# Tuning a nanobody against a Like-Sm protein

The target is the Like-Sm ribonucleoprotein core from Thermoprotei: MSTNQQKPSITPMRILRGSMNKSILVKVKEGSEYIGRLVMTDATMNVVLEDATEFSDGGKDVVAKYGRILIRGSQILFICVDYTEAKLRQASGV

The starting nanobody, numbered sequentially like the target, is: QVQLVESGGGMVQPGGSLRLSCAASGFTSDDVLLSWVRRAPGKGPEWVSTIFVISGSTSYADSVKGRFTISRDNAKNTLYLQMNSLKPEDTALYYCTAHELAVPGSKEPDKDYWGQGTQVTVSS

The predicted pose of the binder on its target:
């Protein structure tokens, strides 16, 4: 019950801002996943992705592609930073 | 319907200041990024700064951080770029741009709009 005030100040927003201009994966509460290049975010975790691909729940089917898409922070379930398809495929091959 | 009209360019000495304006109207929603992009002679376009209309969140290119400030007057639908400590390498045609964003579940594609540009010349 003591607070976590002594923990390092690594916040989700600091990590997200470090991923600017990098590909990230955003899972929304509705179930869809979006992979695109992070070009804008704000304090409420709204994100704008460029050259984004939307995948169905489970990530198997491409549903749509977007030039630039806004995903509201209130709709986000989680974000994976530094995501790349090549790295995921390389890791699964080991 | 979307209109972007820049003004405020001109000649200024190094170390001087200018304020660019962009009258920005005709958007159907606030799902918009407003940006300044510049094009120096003989070079391709260079992103300068962006403001997200919904939240007022801003971002800047490293080359202008601490010298340029983007802002918006919601009541007048006017975007500004305050440029201080100007350098010869800031000489460029400055464009106001707008990006209407796609959103999940919408059939409307994202759209880009560009103004005509306003010239900024920094020379001694």

None of these binders has been made or assayed; their structures and binding outcomes are all predictions.

## Step 1: His99Glu, Leu101Gln and Ala102Gln

What happens when the binder's CDR3 loop takes His99Glu, Leu101Gln and Ala102Gln? His99 hydrogen-bonds to the target's Arg68, and Leu101 lies against target Val48, Arg68 and Leu70. Ala102 touches target Tyr66 and Ile69 while pairing backbones with Arg68 and Leu70.

The combination is predicted to be very damaging, with no reliable binding arrangement. Polar side chains may be costly to bury on this largely hydrophobic strand surface. The starting sequence remains the working design.

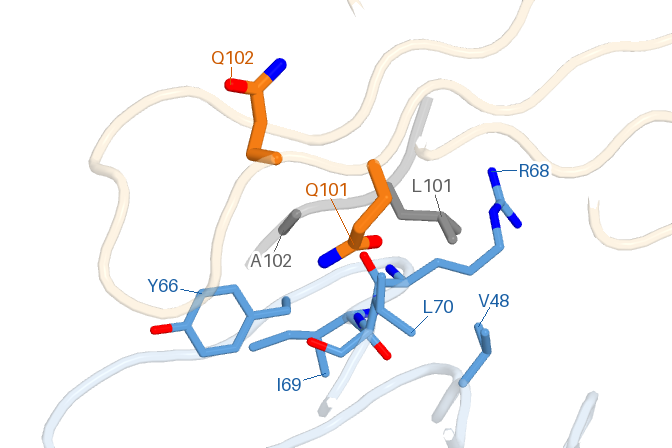
Leu101Gln and Ala102Gln overlaid on the earlier pose, with old side chains gray, new ones orange, and target Val48, Tyr66, Arg68, Ile69 and Leu70 blue. In every panel, a dashed line is a polar contact in that particular model; the discussion ignores those that don't recur across predictions.

## Step 2: Ser55Ile

In CDR2, Ser55 touches and hydrogen-bonds to the target's Asp42. How does Ser55Ile fare?

It scores far below the working design, and its placement becomes uncertain. Isoleucine has no hydroxyl, so it probably trades a hydrogen bond for greasy bulk beside a charge.

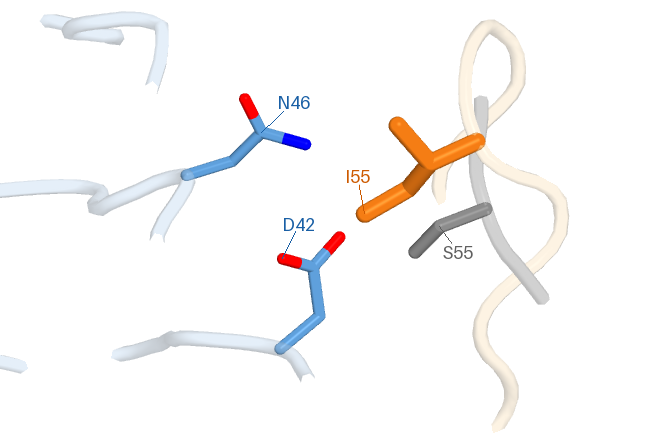
Ser55Ile beside target Asp42 and Asn46.

## Step 3: Ala102Tyr

What does Ala102Tyr do where the binder's alanine meets target Tyr66 and Ile69?

It is predicted to be very harmful, and no convincing complex emerges. With the backbone held close to the target strand, there may be little room for a ring.

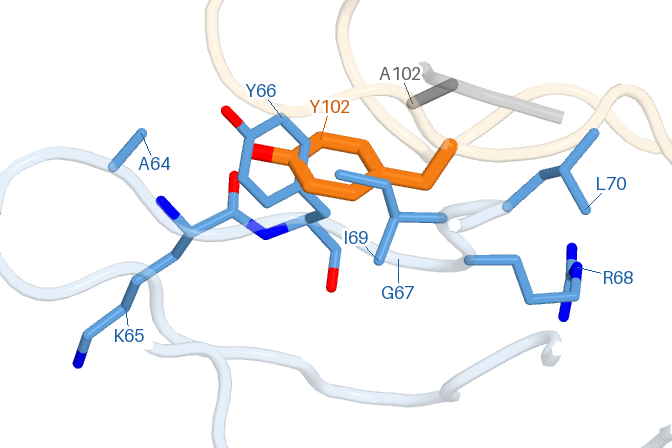
Ala102Tyr overlaid on the earlier pose, along target Ala64 through Leu70.

## Step 4: Leu33Ile and Ser57Asn

Leu33 in CDR1 rests on target Met40 and Val48, while Ser57 in CDR2 touches target Asp42 and hydrogen-bonds to the Thr41 backbone. What comes of Leu33Ile with Ser57Asn?

The pair scores below the working design, without a dependable pose. Isoleucine's earlier branching or asparagine's extra size could disturb the fit.

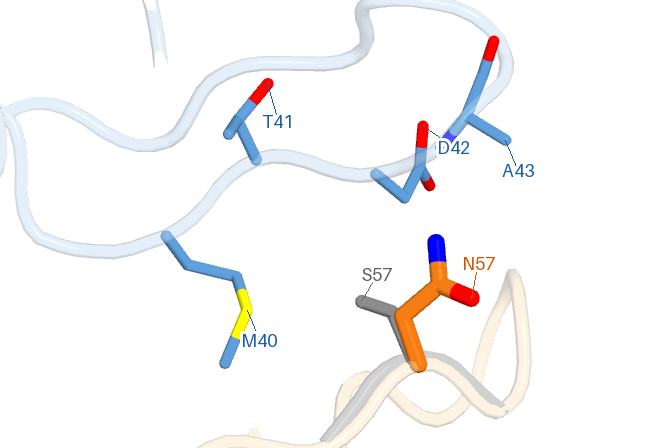
Ser57Asn overlaid on the earlier pose, near target Met40, Thr41 and Asp42.

## Step 5: Ala102Val and Pro104Leu

How do Ala102Val and Pro104Leu affect CDR3? The alanine adjoins target Tyr66 and Ile69, and the proline leans on target Tyr34 and Ile69.

Together they are predicted to be strongly damaging, leaving the binding mode unresolved. Valine may crowd the paired backbones, and losing proline may loosen the loop.

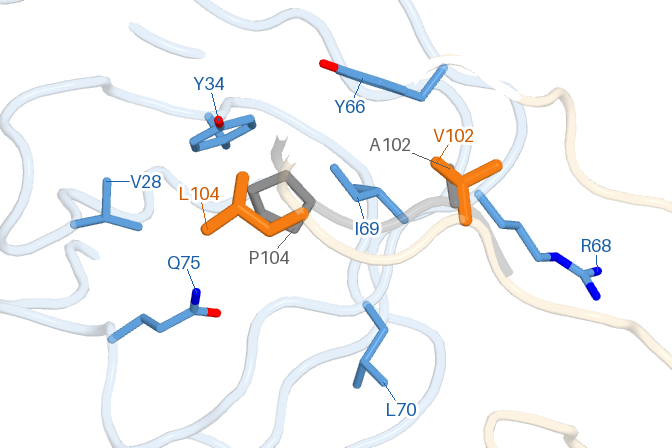
Ala102Val and Pro104Leu near target Tyr34, Tyr66 and Ile69.

## Step 6: Leu33Tyr and Leu101Gln

The binder's Leu33 and Leu101 both touch target Val48, within a patch that includes Met40 and Leu70. What follows from Leu33Tyr plus Leu101Gln?

The variant scores far below the working design and finds no clear position on the target. Both substitutions add polar groups to a patch that likely prefers hydrocarbon.

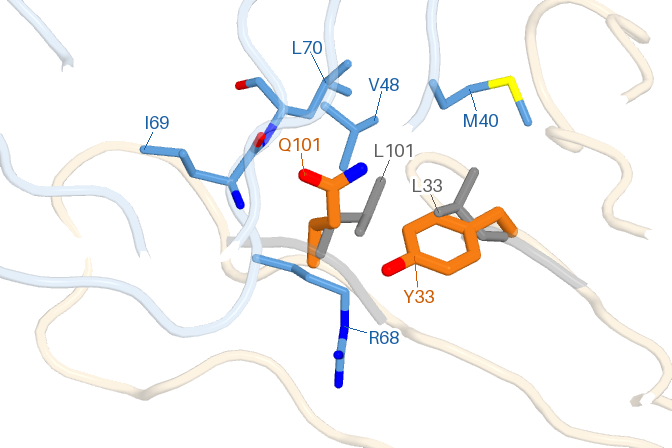
Leu33Tyr and Leu101Gln overlaid on the earlier pose, by target Met40, Val48 and Leu70.

## Step 7: Ser57Gln and Pro104Trp

What about Ser57Gln and Pro104Trp? The serine contacts target Thr41 and Asp42, and the proline contacts target Tyr34 and Ile69.

This pair is predicted to be very harmful. No trustworthy pose is available, though either larger side chain could be hard to accommodate.

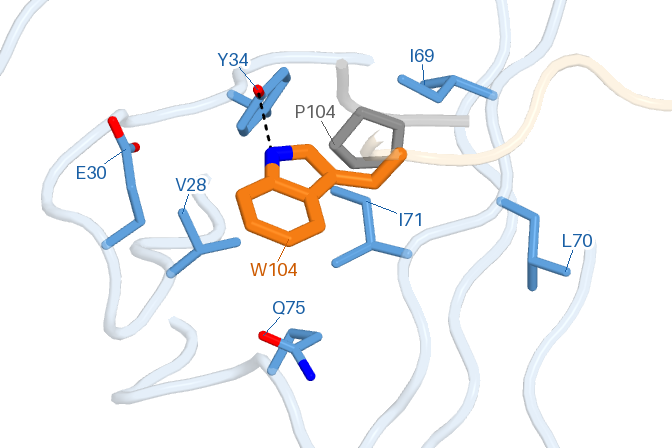
Pro104Trp near target Tyr34, Ile69 and Gln75.

## Step 8: Phe52Leu and Leu101Tyr

Phe52 in CDR2 covers target Met40, Asp42, Asn46 and Leu70, sharing that leucine with the binder's Leu101. What if Phe52Leu and Leu101Tyr move the aromatic ring between loops?

The exchange is predicted to be tolerated, scoring about level, and is not kept. Leu52 retains only target Met40 and Asn46, while Tyr101 keeps its predecessor's contacts and adds Met40. The binder's Ile54 gains contacts as its Leu33, Thr50 and Ser55 lose some, so the changes may roughly cancel.

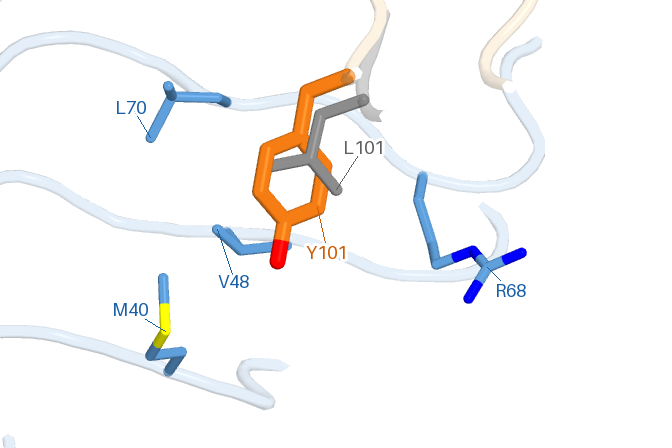
Leu101Tyr with target Met40, Val48, Arg68 and Leu70.

## Step 9: Ser57Arg, Ala102Ile and Asp110Thr

How do Ser57Arg, Ala102Ile and Asp110Thr combine? Each original residue hydrogen-bonds to the target backbone: Ser57 at Thr41, Ala102 at Arg68 and Leu70, and CDR3's Asp110 at Gly67 and Arg68.

The variant scores below the working design. Arg57 touches target Met40 but approaches the like-charged Arg17. Ile102 and His99 lose their bonds to target Arg68, and Thr110 lacks the one to Gly67. These costs may outweigh a new backbone bond from the binder's Gly105 to target Tyr66.

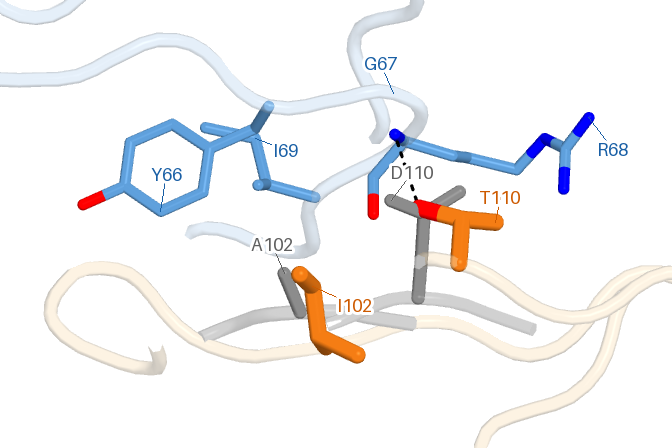
Ala102Ile and Asp110Thr along target Tyr66 through Ile69.

## Step 10: Gly105Asp and Ser106Gln

Gly105 and Ser106 in CDR3 make no lasting contact with the target. Do Gly105Asp and Ser106Gln matter?

They are predicted to be advantageous, and both enter the working design. Neither new residue steadily touches the target, so contacts do not explain the gain. Replacing a flexible glycine might steady the loop.

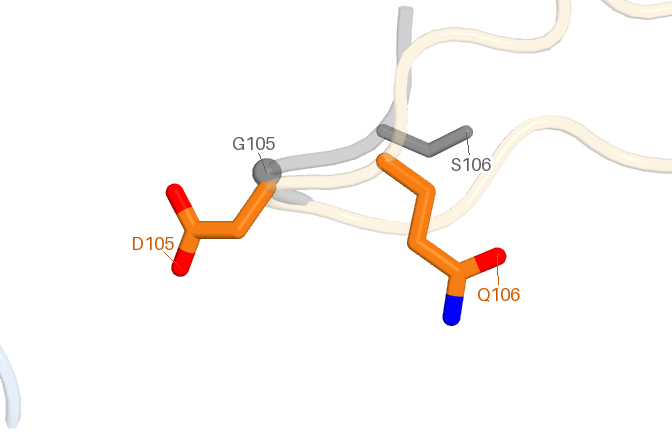
Gly105Asp and Ser106Gln, with no target residue near enough to draw.

## Step 11: Phe52Met and Leu101Asp

What do Phe52Met and Leu101Asp do? The original side chains together cover target Met40, Val48 and Leu70, and Leu101 also meets Arg68.

The result scores far below the working design. Met52 keeps only target Met40 and Leu70, Asp101 makes just a backbone bond to Leu70, and the binder's Asp112 loses its salt bridge to target Arg68. A carboxylate probably cannot replace leucine's packing, even near an arginine.

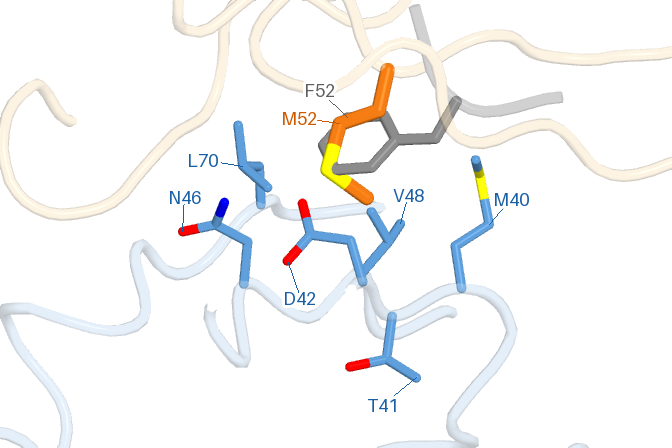
Phe52Met among target Met40, Asp42, Asn46 and Leu70.

## Step 12: Leu101Trp, Val103Ile and Asp112Gln

In CDR3, Leu101 sits on target Val48, Arg68 and Leu70, Val103 grazes Ile69, Leu70 and Arg72, and Asp112 pairs with Arg68. Where do Leu101Trp, Val103Ile and Asp112Gln lead?

They are predicted to be severely damaging, with no settled complex. Glutamine cannot form the salt bridge, and tryptophan may be too large even where tyrosine fits.

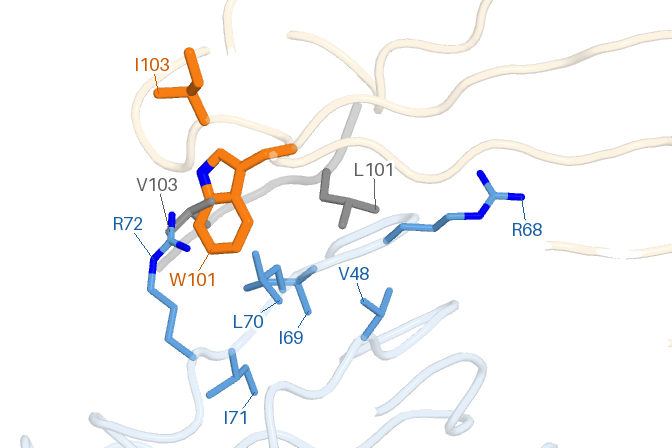
Leu101Trp and Val103Ile overlaid on the earlier pose, near target Val48, Arg68, Leu70 and Arg72.

## Step 13: Ile54Phe

Ile54 in CDR2 only brushes target Asn46, Leu70 and Arg72. What does Ile54Phe bring?

It scores far below the working design and cannot be placed reliably. The old residue's faint contacts do not explain so large a drop.

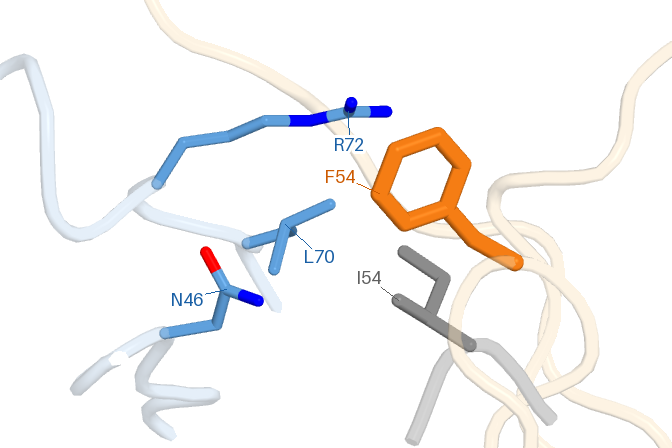
Ile54Phe near target Asn46, Leu70 and Arg72.

## Step 14: Asp31Tyr and Ala102Leu

How do Asp31Tyr and Ala102Leu fare? Asp31 in CDR1 touches target Leu70 and forms a salt bridge with Arg72, while Ala102 pairs with the target backbone at Arg68 and Leu70.

The pair is predicted to be very harmful. Tyr31 touches the same target residues without the salt bridge, Leu102 loses its bond to Arg68, and the binder's Leu33 leaves target Met40 and Val48. Added bulk apparently cannot repay these losses.

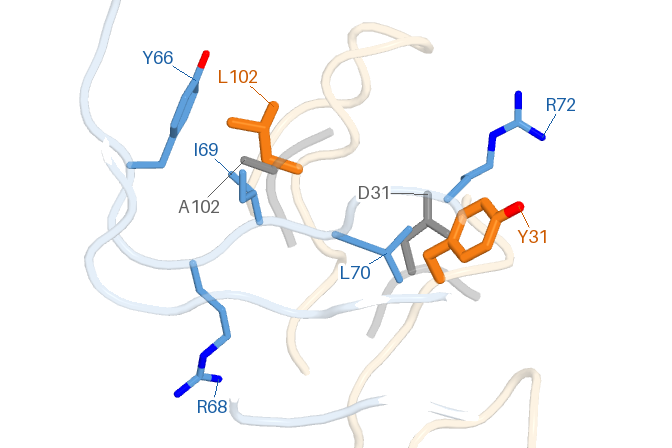
Asp31Tyr and Ala102Leu with target Tyr66, Arg68, Leu70 and Arg72.

## Step 15: Ser57Ala

What happens when Ser57Ala trims the serine that touches target Asp42 and bonds to the Thr41 backbone?

The substitution is predicted to be helpful and joins the working design. Ala57 still touches Asp42 but loses the hydrogen bond. Perhaps that bond does not repay the cost of stripping water from the hydroxyl. A snug site would also fit the poorer variants carrying asparagine, glutamine or arginine here, though each has other substitutions.

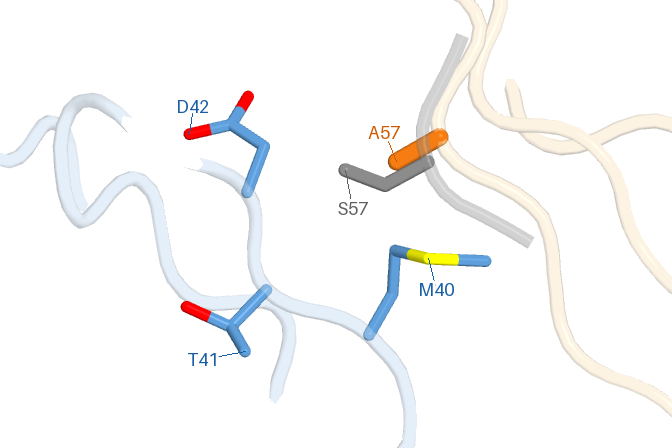
Ser57Ala beside target Met40, Thr41 and Asp42.

## Step 16: His99Gln, Ala102Tyr and Val103Ile

What is the effect of His99Gln, Ala102Tyr and Val103Ile? The histidine bonds to target Arg68, the alanine pairs with that strand, and the valine skims it.

The variant scores far below the working design, with no credible pose. Ala102Tyr alone is very damaging in step 3, so crowding there could suffice.

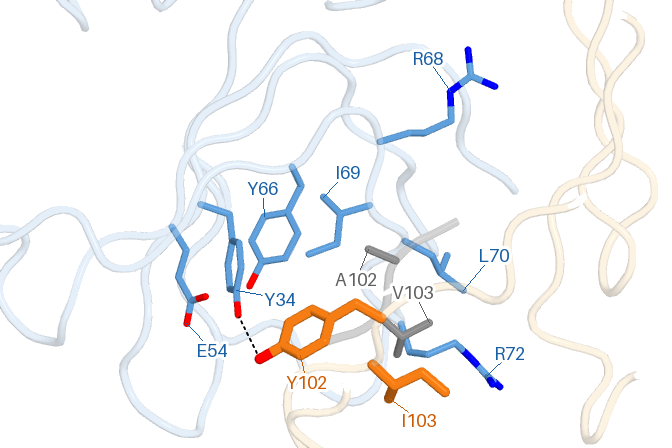
Ala102Tyr and Val103Ile near target Tyr66, Arg68, Ile69 and Leu70.

## Step 17: Leu33Phe, Ser59Phe and Leu101Asn

The binder's Leu33 and Leu101 share target Val48, while Ser59 in CDR2 lightly touches target Met20 and Met40. What comes of Leu33Phe, Ser59Phe and Leu101Asn?

The set is predicted to be strongly damaging, and its contacts are uncertain. Asparagine may cover the hydrophobic patch poorly, or either ring may clash.

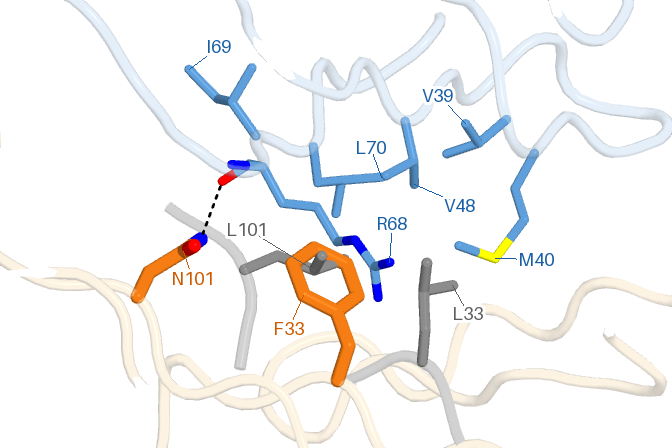
Leu33Phe and Leu101Asn overlaid on the earlier pose, by target Met40, Val48 and Leu70.

## Step 18: Ile54Phe, Ser59Arg and Lys107Arg

How do Ile54Phe, Ser59Arg and Lys107Arg act together? Ile54 grazes target Leu70 and Arg72, Ser59 grazes target Met20 and Met40, and CDR3's Lys107 has no steady partner on the target.

The trio scores above the working design and is kept. Arg59 lies across target Met20, Val39 and Met40 and hydrogen-bonds to the Val39 backbone. Phe54 just brushes target Asp42 and Asn46, Arg107 makes no lasting contact, and the binder's Asp105 now nears the like-charged target Glu30. Arg59 is a plausible contributor, but no variant isolates it. Given step 13, the effect of Phe54 may depend on the surrounding sequence.

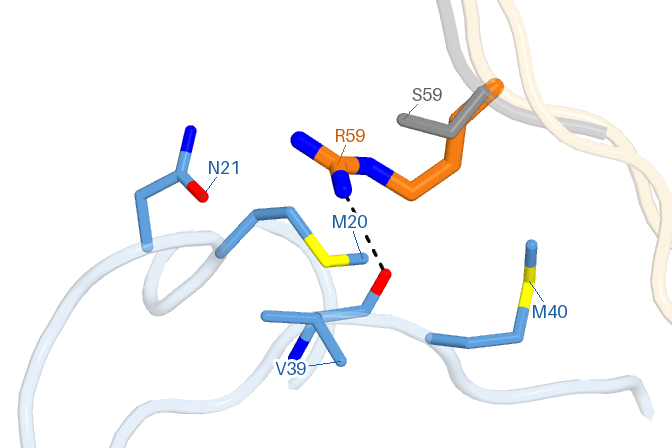
Ser59Arg with target Met20, Asn21, Val39 and Met40.

## The resulting design

The best design carries Ile54Phe, Ser57Ala, Ser59Arg, Gly105Asp, Ser106Gln and Lys107Arg. It scores far above the start, with a confidently predicted interface.

Its sequence is: QVQLVESGGGMVQPGGSLRLSCAASGFTSDDVLLSWVRRAPGKGPEWVSTIFVFSGATRYADSVKGRFTISRDNAKNTLYLQMNSLKPEDTALYYCTAHELAVPDQREPDKDYWGQGTQVTVSS

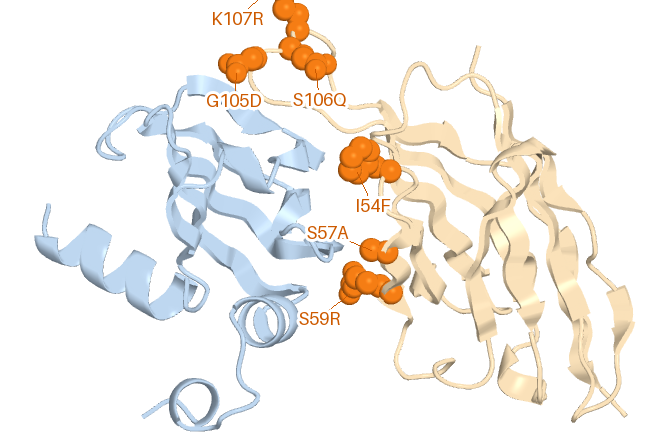
The final complex, with the target pale blue, the binder pale orange and the substituted side chains as orange spheres.

## What this target wants

The predictions favor hydrophobic cover for the target's Met40, Val48 and Leu70, supplied by the binder's Leu33, Phe52 and Leu101. Tyr101 is tolerated alongside Leu52. They also favor a small Ala102 that lets CDR3 pair with the target strand, and Pro104 against target Tyr34 and Ile69.

Around that core, the favored designs keep their polar partners: Asp31 for target Arg72, Ser55 for target Asp42, and His99, Asp110 and Asp112 for target Arg68. Alanine is preferred to serine at binder position 57. A long Arg59 reaching target Val39, and Asp105 with Gln106 away from the interface, are favored only as parts of combinations.

The predictions argue against enlarging the binder's Ala102 or replacing its Ser55 with hydrophobic bulk. Less directly, since the evidence comes from combined substitutions, they disfavor glutamine, asparagine or aspartate at 101, bulkier residues at 57 and 104, and giving up the salt bridges.